Designing a minibinder for the growth inhibitor PemK

The surface this minibinder covers on PemK, a growth inhibitor from Acetobacteraceae, is built from beta strands, a helix and the loop that follows it. The strands present leucine and tryptophan next to threonines and a glutamate, the helix offers mostly polar side chains, and the loop adds an isoleucine and a proline.

Target sequence: PLPDPEPGLVISYEFLWSHEADDGQDRGNKIRPALILLVTTENHEKTVWVSPITHTEPNNEIDGVEIPERVRNFLGLDNKRQWIIVNEINSFRWPGIDVYPLVYSSGTYEYGTIPPKLFDIVKNAQSQNSINPIQRNEIR

Starting binder, 64 residues: MSYATKKRIRKLKKNIEGRQFLIKAVKKEIRQSKGGSSTSLKKWLKLLKKQLDKLKKQLEEAEQ

The binder's first helix lies across the target's strands, near L38, T40 and W49, and reaches the target loop around I131. Its second helix meets the target helix from K123 to Q128. All structures and binding effects described here come from computation, with none measured in the lab.

Each variant is made from the best design so far, called the reference, and compared with it. The starting binder is the first reference.

What does N15Q, a longer amide in the binder's first helix, do?

Result: Predicted binding is about the same, and the reference stays. The side chain moves from target S130 to N132, and the whole pose shifts. Among other exchanges, binder K11 gains a salt bridge to target D22 while binder L22 loses target I131. The gains and losses appear to cancel.

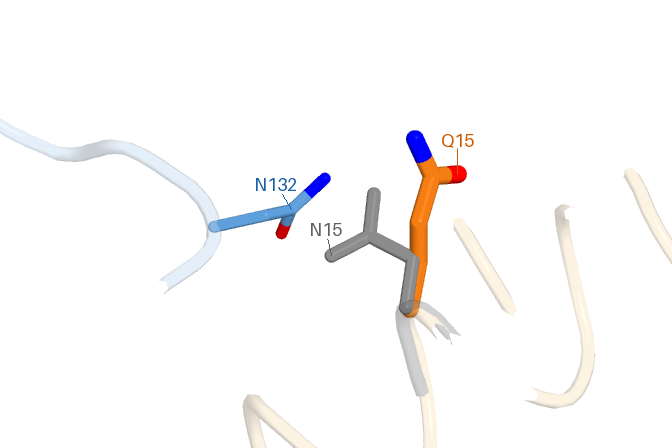
N15Q beside target N132, with the old binder laid onto the new pose, the old side chain in gray, the new one in orange and the target in blue. Here and below, any dashes link polar atoms that lie close in one sampled model; the discussion ignores those that don't recur across predictions.

How does the first helix respond to N15H/F21L?

Result: The variant is a comparable predicted binder and is not kept. Histidine extends the contact with target S130 to I131 and N132, while leucine gives up the phenylalanine's hold on target W49. One change may offset the other, or neither may matter much.

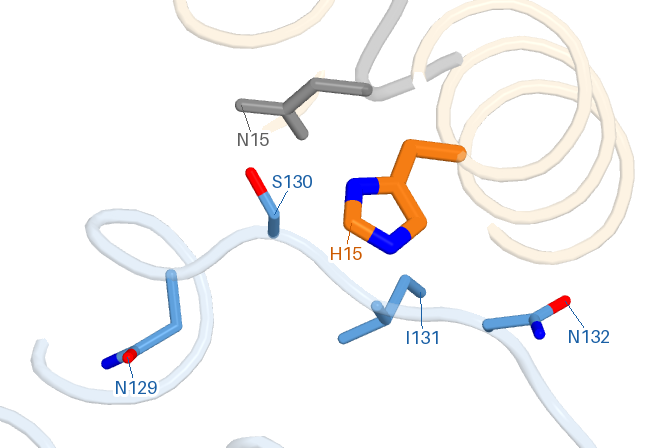
N15H beside target N129, S130, I131 and N132.

What about K14Y/L47H, one change in each helix?

Result: This is a far poorer predicted binder. In the reference, binder K14 only grazes target N132, and binder L47 rests against target N124. The variant cannot be placed reliably on the target, so there are no new contacts to read. A polar ring may be a poor substitute for leucine, but either change could be responsible.

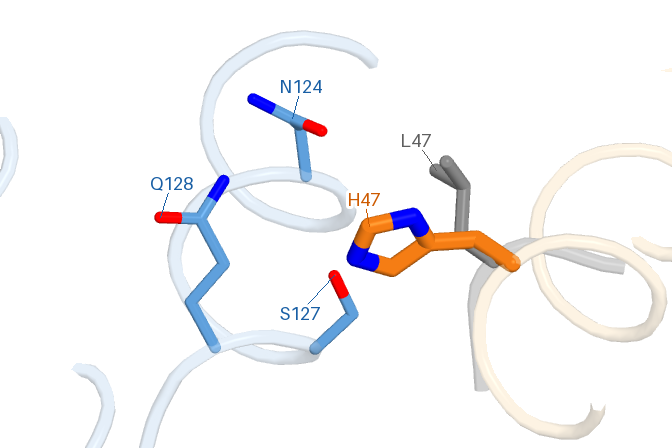
L47H laid onto the earlier design's pose, near target N124, S127 and Q128.

What happens with W44V in the second helix?

Result: A far poorer predicted binder emerges, with no dependable pose. The tryptophan lies against target K123 and hydrogen bonds to that residue's backbone and to target Q126. Valine has neither the broad ring nor a side-chain hydrogen bond donor, which suggests that the change removes an anchor.

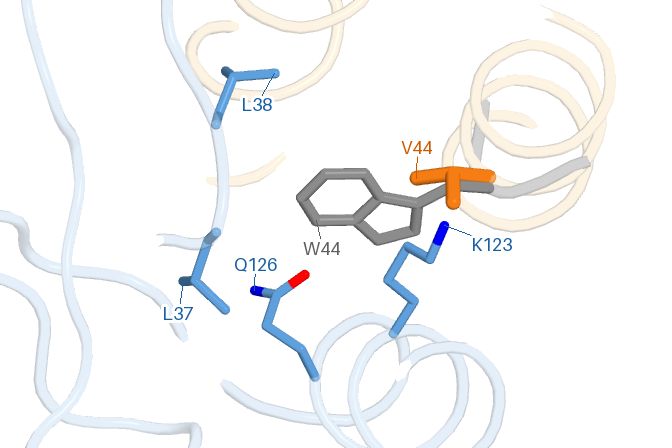
W44V laid onto the earlier design's pose, near target L37, L38, K123 and Q126.

How does A25T, in the first helix, fare?

Result: It is a poorer predicted binder. The alanine's methyl group sits against target W49, and with threonine the binder's placement becomes uncertain. There may be too little room for a branched, polar side chain, and threonine is also less at home in a helix.

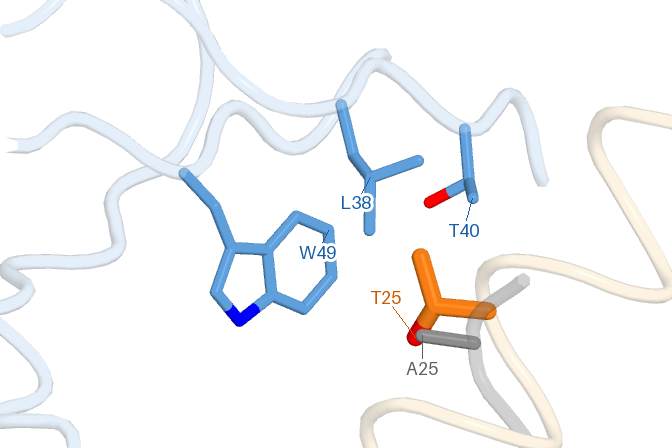
A25T beside target L38, T40 and W49.

What comes of K27Q, which takes a positive charge off the first helix?

Result: The variant is a better predicted binder and becomes the reference. Neither lysine nor glutamine makes a lasting contact with the target here, so the contacts do not explain the gain. Less repulsion within this lysine-rich binder is one possibility.

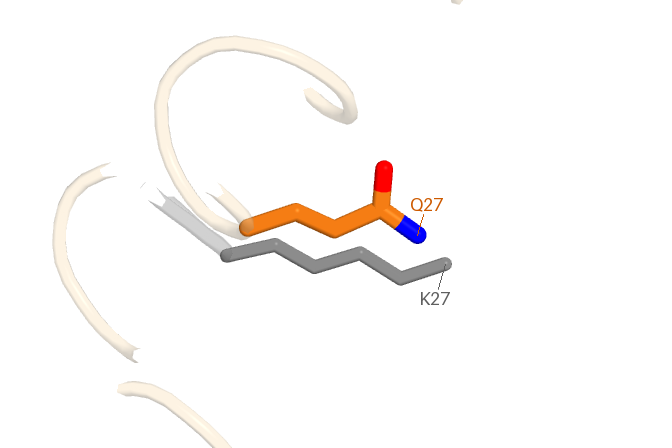
K27Q, with no target residue close enough to be drawn.

With Q27 carried forward in the binder, what does V26L do?

Result: Predicted binding is essentially unchanged, so valine stays. Both side chains reach from the first helix to target L38. The extra carbon finds no new partner, and either hydrophobic residue seems adequate.

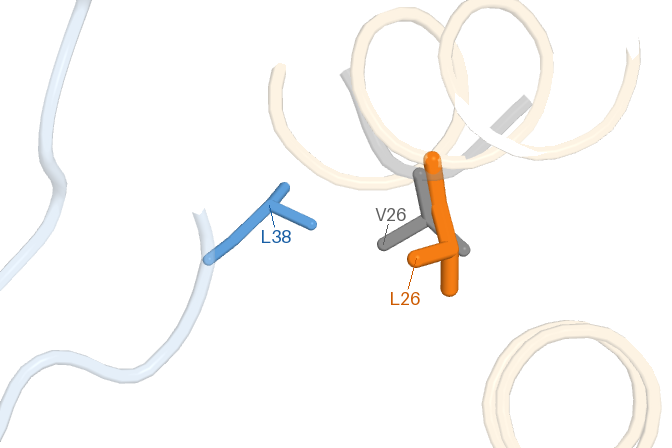
V26L beside target L38.

What is the effect of G18L/E29S, both in the first helix?

Result: As a predicted binder, it is level with the reference and is not adopted. Where glycine only brushes target I131 and P133, leucine settles against I131 and N132. Serine keeps the glutamate's contact with target L38 and adds a hydrogen bond to the backbone of target V39. Binder N15, R19 and K28 each lose some packing, perhaps offsetting the additions.

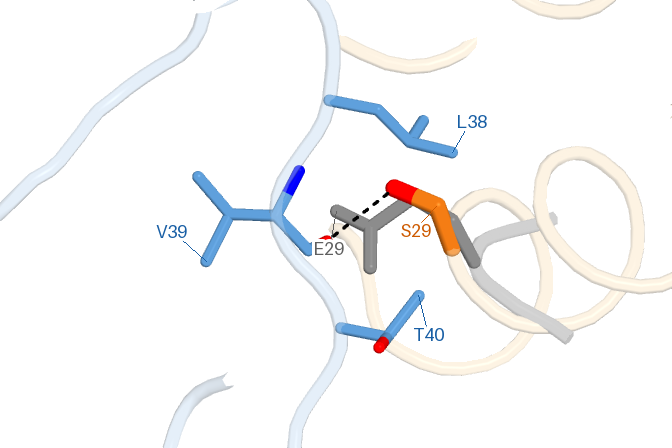
E29S beside target L38, V39 and T40.

How do the conservative changes F21Y/E29D play out?

Result: Together they make a poorer predicted binder. The ring at binder position 21 still touches target W49 and P133, the shorter acid still touches target L38, and binder S40 even gains a hydrogen bond to target D120. These contacts do not account for the loss. Partly burying the new hydroxyl or using aspartate in a helix could carry a cost, but the pairing leaves the cause open.

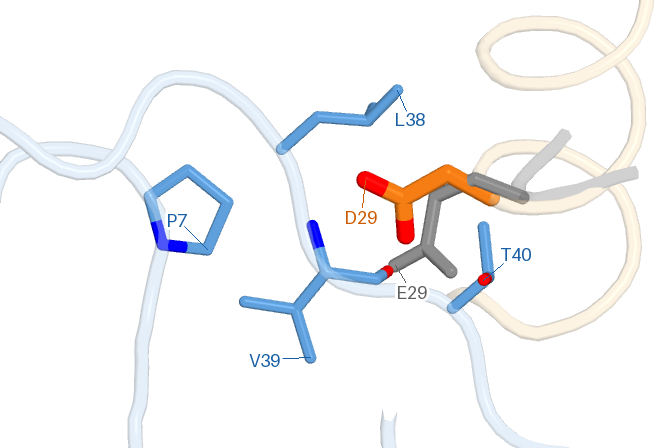
E29D beside target P7, L38, V39 and T40.

What happens when R19V puts a short hydrophobic side chain opposite the target loop?

Result: The variant is neither a better nor a poorer predicted binder, and arginine stays. Binder R19 hydrogen bonds to the backbone of target S127 and N129 and leans on target I131, whereas valine just skims I131. Those hydrogen bonds look important but apparently bring little net benefit, perhaps because water can satisfy the same groups.

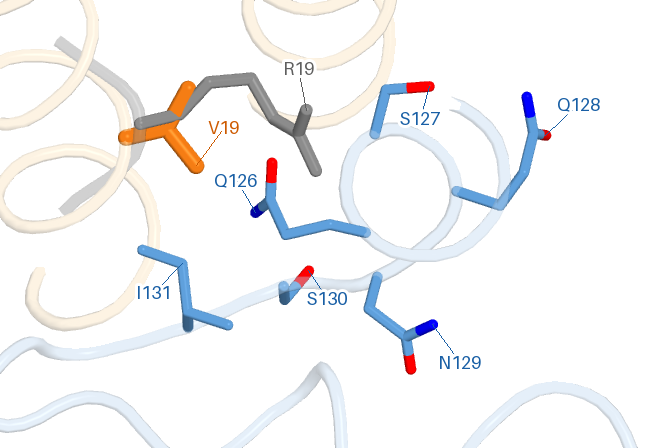
R19V beside the target stretch from Q126 to I131.

What does A25V/K28Y do opposite the target's strands?

Result: It gives a far poorer predicted binder. In the reference, binder A25 touches target W49 and binder K28 forms a salt bridge with target E42. The variant has no trustworthy pose. Valine is branched like the threonine tried earlier, and tyrosine cannot form the salt bridge, so both changes are plausible causes.

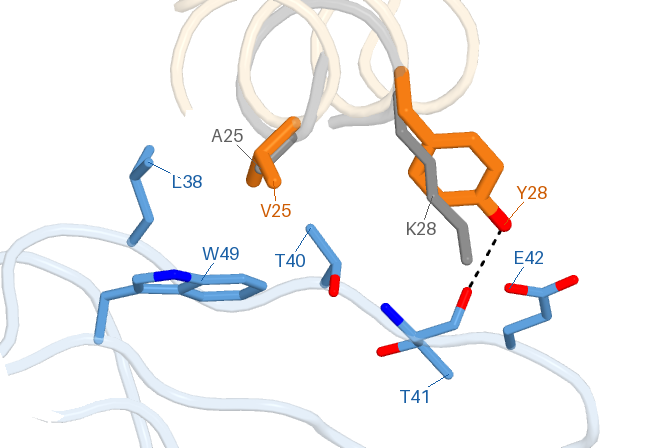
A25V/K28Y beside target L38, T40, T41, E42 and W49.

What about L22F, which trades leucine for an aromatic ring in the first helix?

Result: This variant is a far better predicted binder and takes over as the reference. Leucine touches target W49 and I131; phenylalanine keeps both and also reaches target L38 and Q126. Elsewhere, binder W44 gains packing against target Q126, and binder F21 loses target P133. The ring probably fills a largely hydrophobic hollow where the target's strands, helix and loop meet.

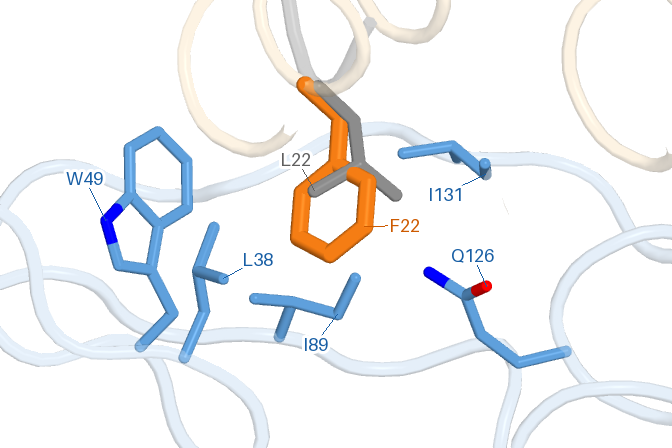
L22F among target L38, W49, I89, Q126 and I131.

How does a larger ring at the same position, F22W, compare?

Result: Tryptophan makes a far poorer predicted binder. It retains the phenylalanine's partners, adds target L37 and I89, and hydrogen bonds to target Q126, while binder W44 loses its contact with target L37. The bigger ring may crowd the hollow and compete with W44. Touching more of the target does not guarantee a better fit.

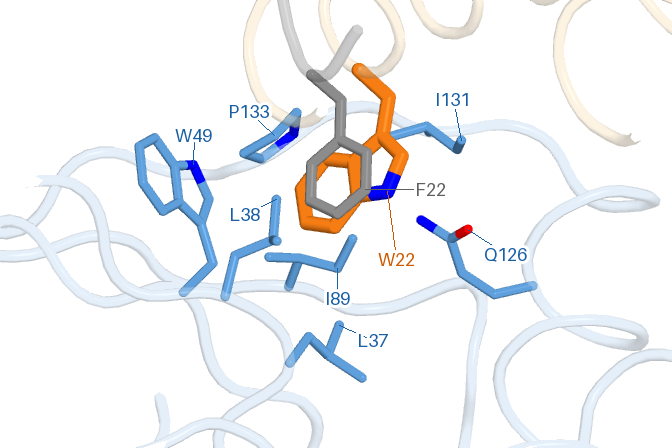
F22W among target L37, L38, W49, I89, Q126, I131 and P133.

What follows from R19Y/F22L, which moves the aromatic ring one turn along the helix?

Result: The variant is a poorer predicted binder. Tyrosine preserves the arginine's contacts and adds a hydrogen bond to the backbone of target Q126. Leucine, however, reaches only target I131, and binder W44 loses both its packing and its hydrogen bond with target Q126. Given the earlier effect of L22F alone, losing phenylalanine is the likely cause.

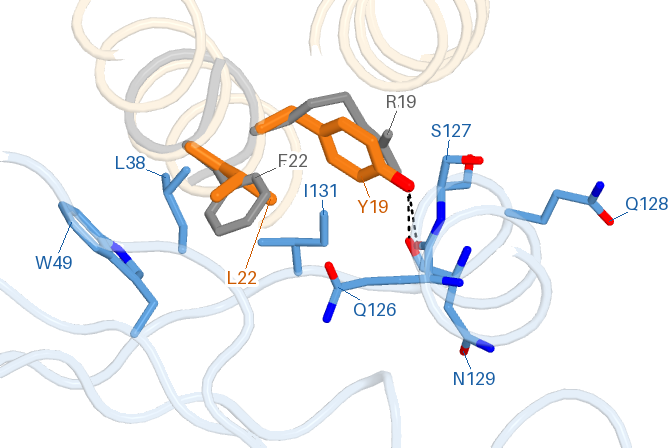
R19Y/F22L near target L38, W49, Q126, S127, N129 and I131.

What does E29Q, replacing an acid with its amide, do?

Result: Predicted binding holds steady, and the reference is retained. Glutamine touches target L38 as glutamate does and adds a hydrogen bond to the backbone of target V39. Serine makes that bond too in G18L/E29S, again with no net gain, so neither the bond nor the negative charge seems decisive.

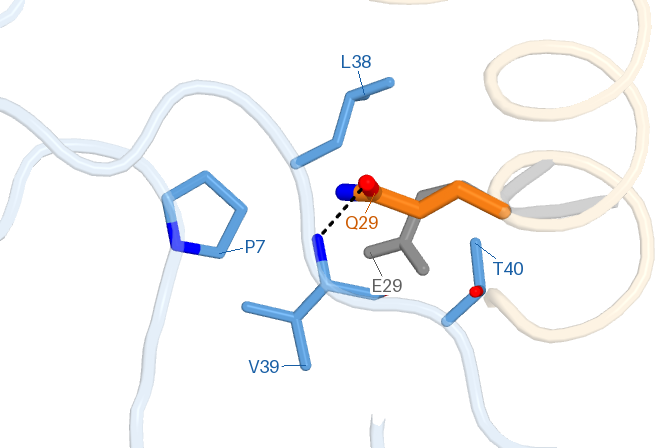
E29Q beside target P7, L38, V39 and T40.

How does the binder fare with R19I?

Result: It is a similar predicted binder, so the change is left behind. Isoleucine stays against target I131 but drops the hydrogen bonds to the backbone of target S127 and N129. Small gains appear elsewhere, including a hydrogen bond from binder N15 to target S130. As with valine, the arginine looks replaceable.

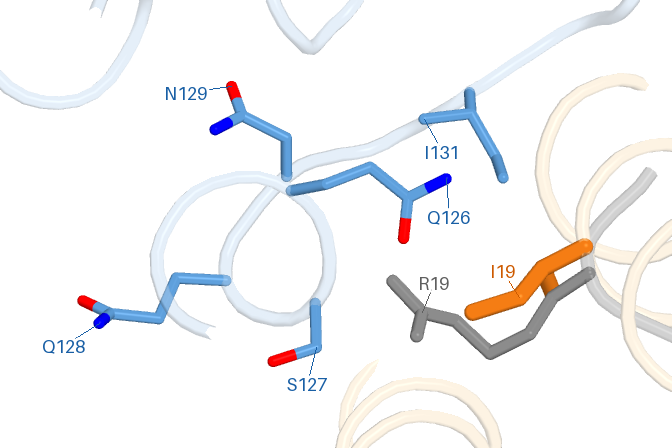
R19I beside target Q126, S127, Q128, N129 and I131.

What happens with a long, flexible, charged side chain, F22K?

Result: Lysine yields a far poorer predicted binder, and no convincing pose is found. The phenylalanine it replaces sits among target L38, W49, Q126 and I131. That mostly nonpolar setting probably offers little compensation for burying a charge, and a slender chain cannot reproduce the ring's packing.

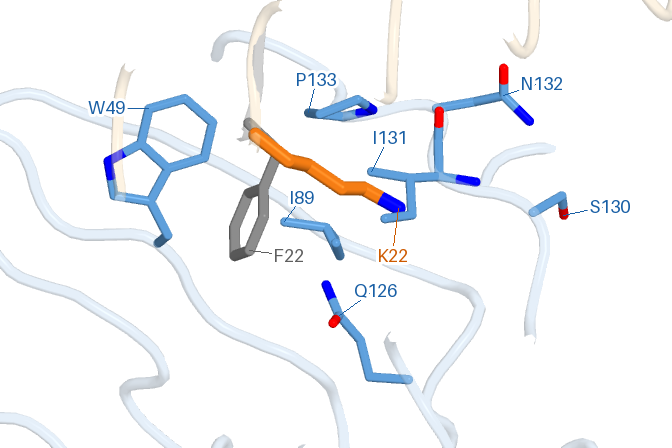
F22K laid onto the earlier design's pose, near target W49, I89, Q126 and I131.

What is the effect of L48P in the second helix?

Result: The variant is a far poorer predicted binder. Leucine rests on target S127, while the proline version has no reliable position on the target. Proline lacks the backbone hydrogen bond donor that a helix needs, so it likely distorts the segment carrying binder W44. This says little about the value of the leucine contact itself.

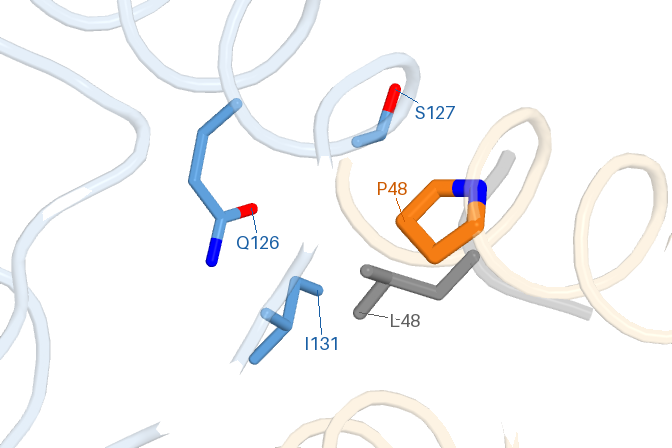
L48P laid onto the earlier design's pose, near target Q126, S127 and I131.

What about Q32N/L55F, a shorter amide in the first helix and a ring in the second?

Result: The pair makes a better predicted binder, which becomes the reference. Asparagine keeps the hydrogen bond to the backbone of target T41 but loses the glutamine's packing there. Phenylalanine lightly brushes target N129, where leucine has no consistent contact. Elsewhere, the backbones of binder R19 and target I131 form a hydrogen bond, binder E29 meets target T40, and binder Q51 meets target Q128, while binder V26 and K28 lose packing on target L38 and T40, respectively. A subtle resettling may explain the gain, but neither change can be credited alone.

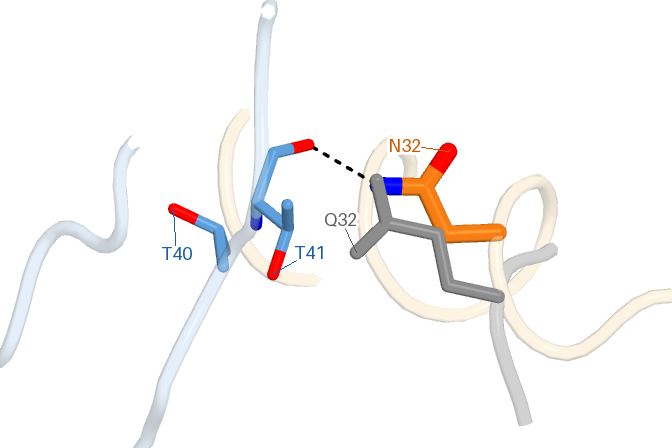
Q32N beside target T40 and T41.

The best design overall carries L22F/K27Q/Q32N/L55F. It is a far better predicted binder than the start, and its interface is modelled with confidence.

Final binder: MSYATKKRIRKLKKNIEGRQFFIKAVQKEIRNSKGGSSTSLKKWLKLLKKQLDKFKKQLEEAEQ

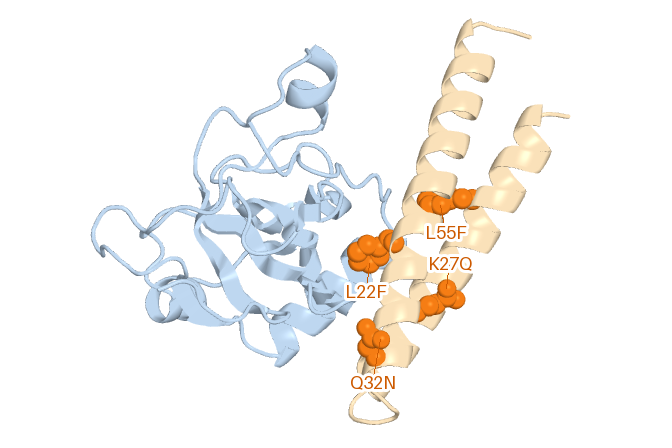
The whole final complex, with the target in pale blue, the binder in pale orange and the side chains changed by L22F/K27Q/Q32N/L55F as orange spheres.

So what does PemK want from a binder? The predictions favor an aromatic anchor on each helix. At binder position 22, phenylalanine fits among target L38, W49 and I131, where leucine seems too small, tryptophan too large and lysine too polar. At binder position 44, they favor tryptophan, which lies against target L37, K123 and Q126 and also supplies a hydrogen bond.

Around these anchors, the predictions favor a small alanine at binder position 25, facing target W49, and an unbroken second helix. Binder L47 and the salt bridge from binder K28 to target E42 are prudent to keep, although each is changed only as part of a pair. Binder Q27 and the combination of N32 with F55 are also favored, for less clear reasons. Binder positions 15, 19, 26 and 29 accept some alternatives, but extra contacts there bring no evident predicted gain.

The changes to avoid, as far as the predictions go, are a charge or an oversized ring at binder position 22, a branched side chain at 25, a small one at 44 and proline at 48, along with the pairs K14Y/L47H and F21Y/E29D.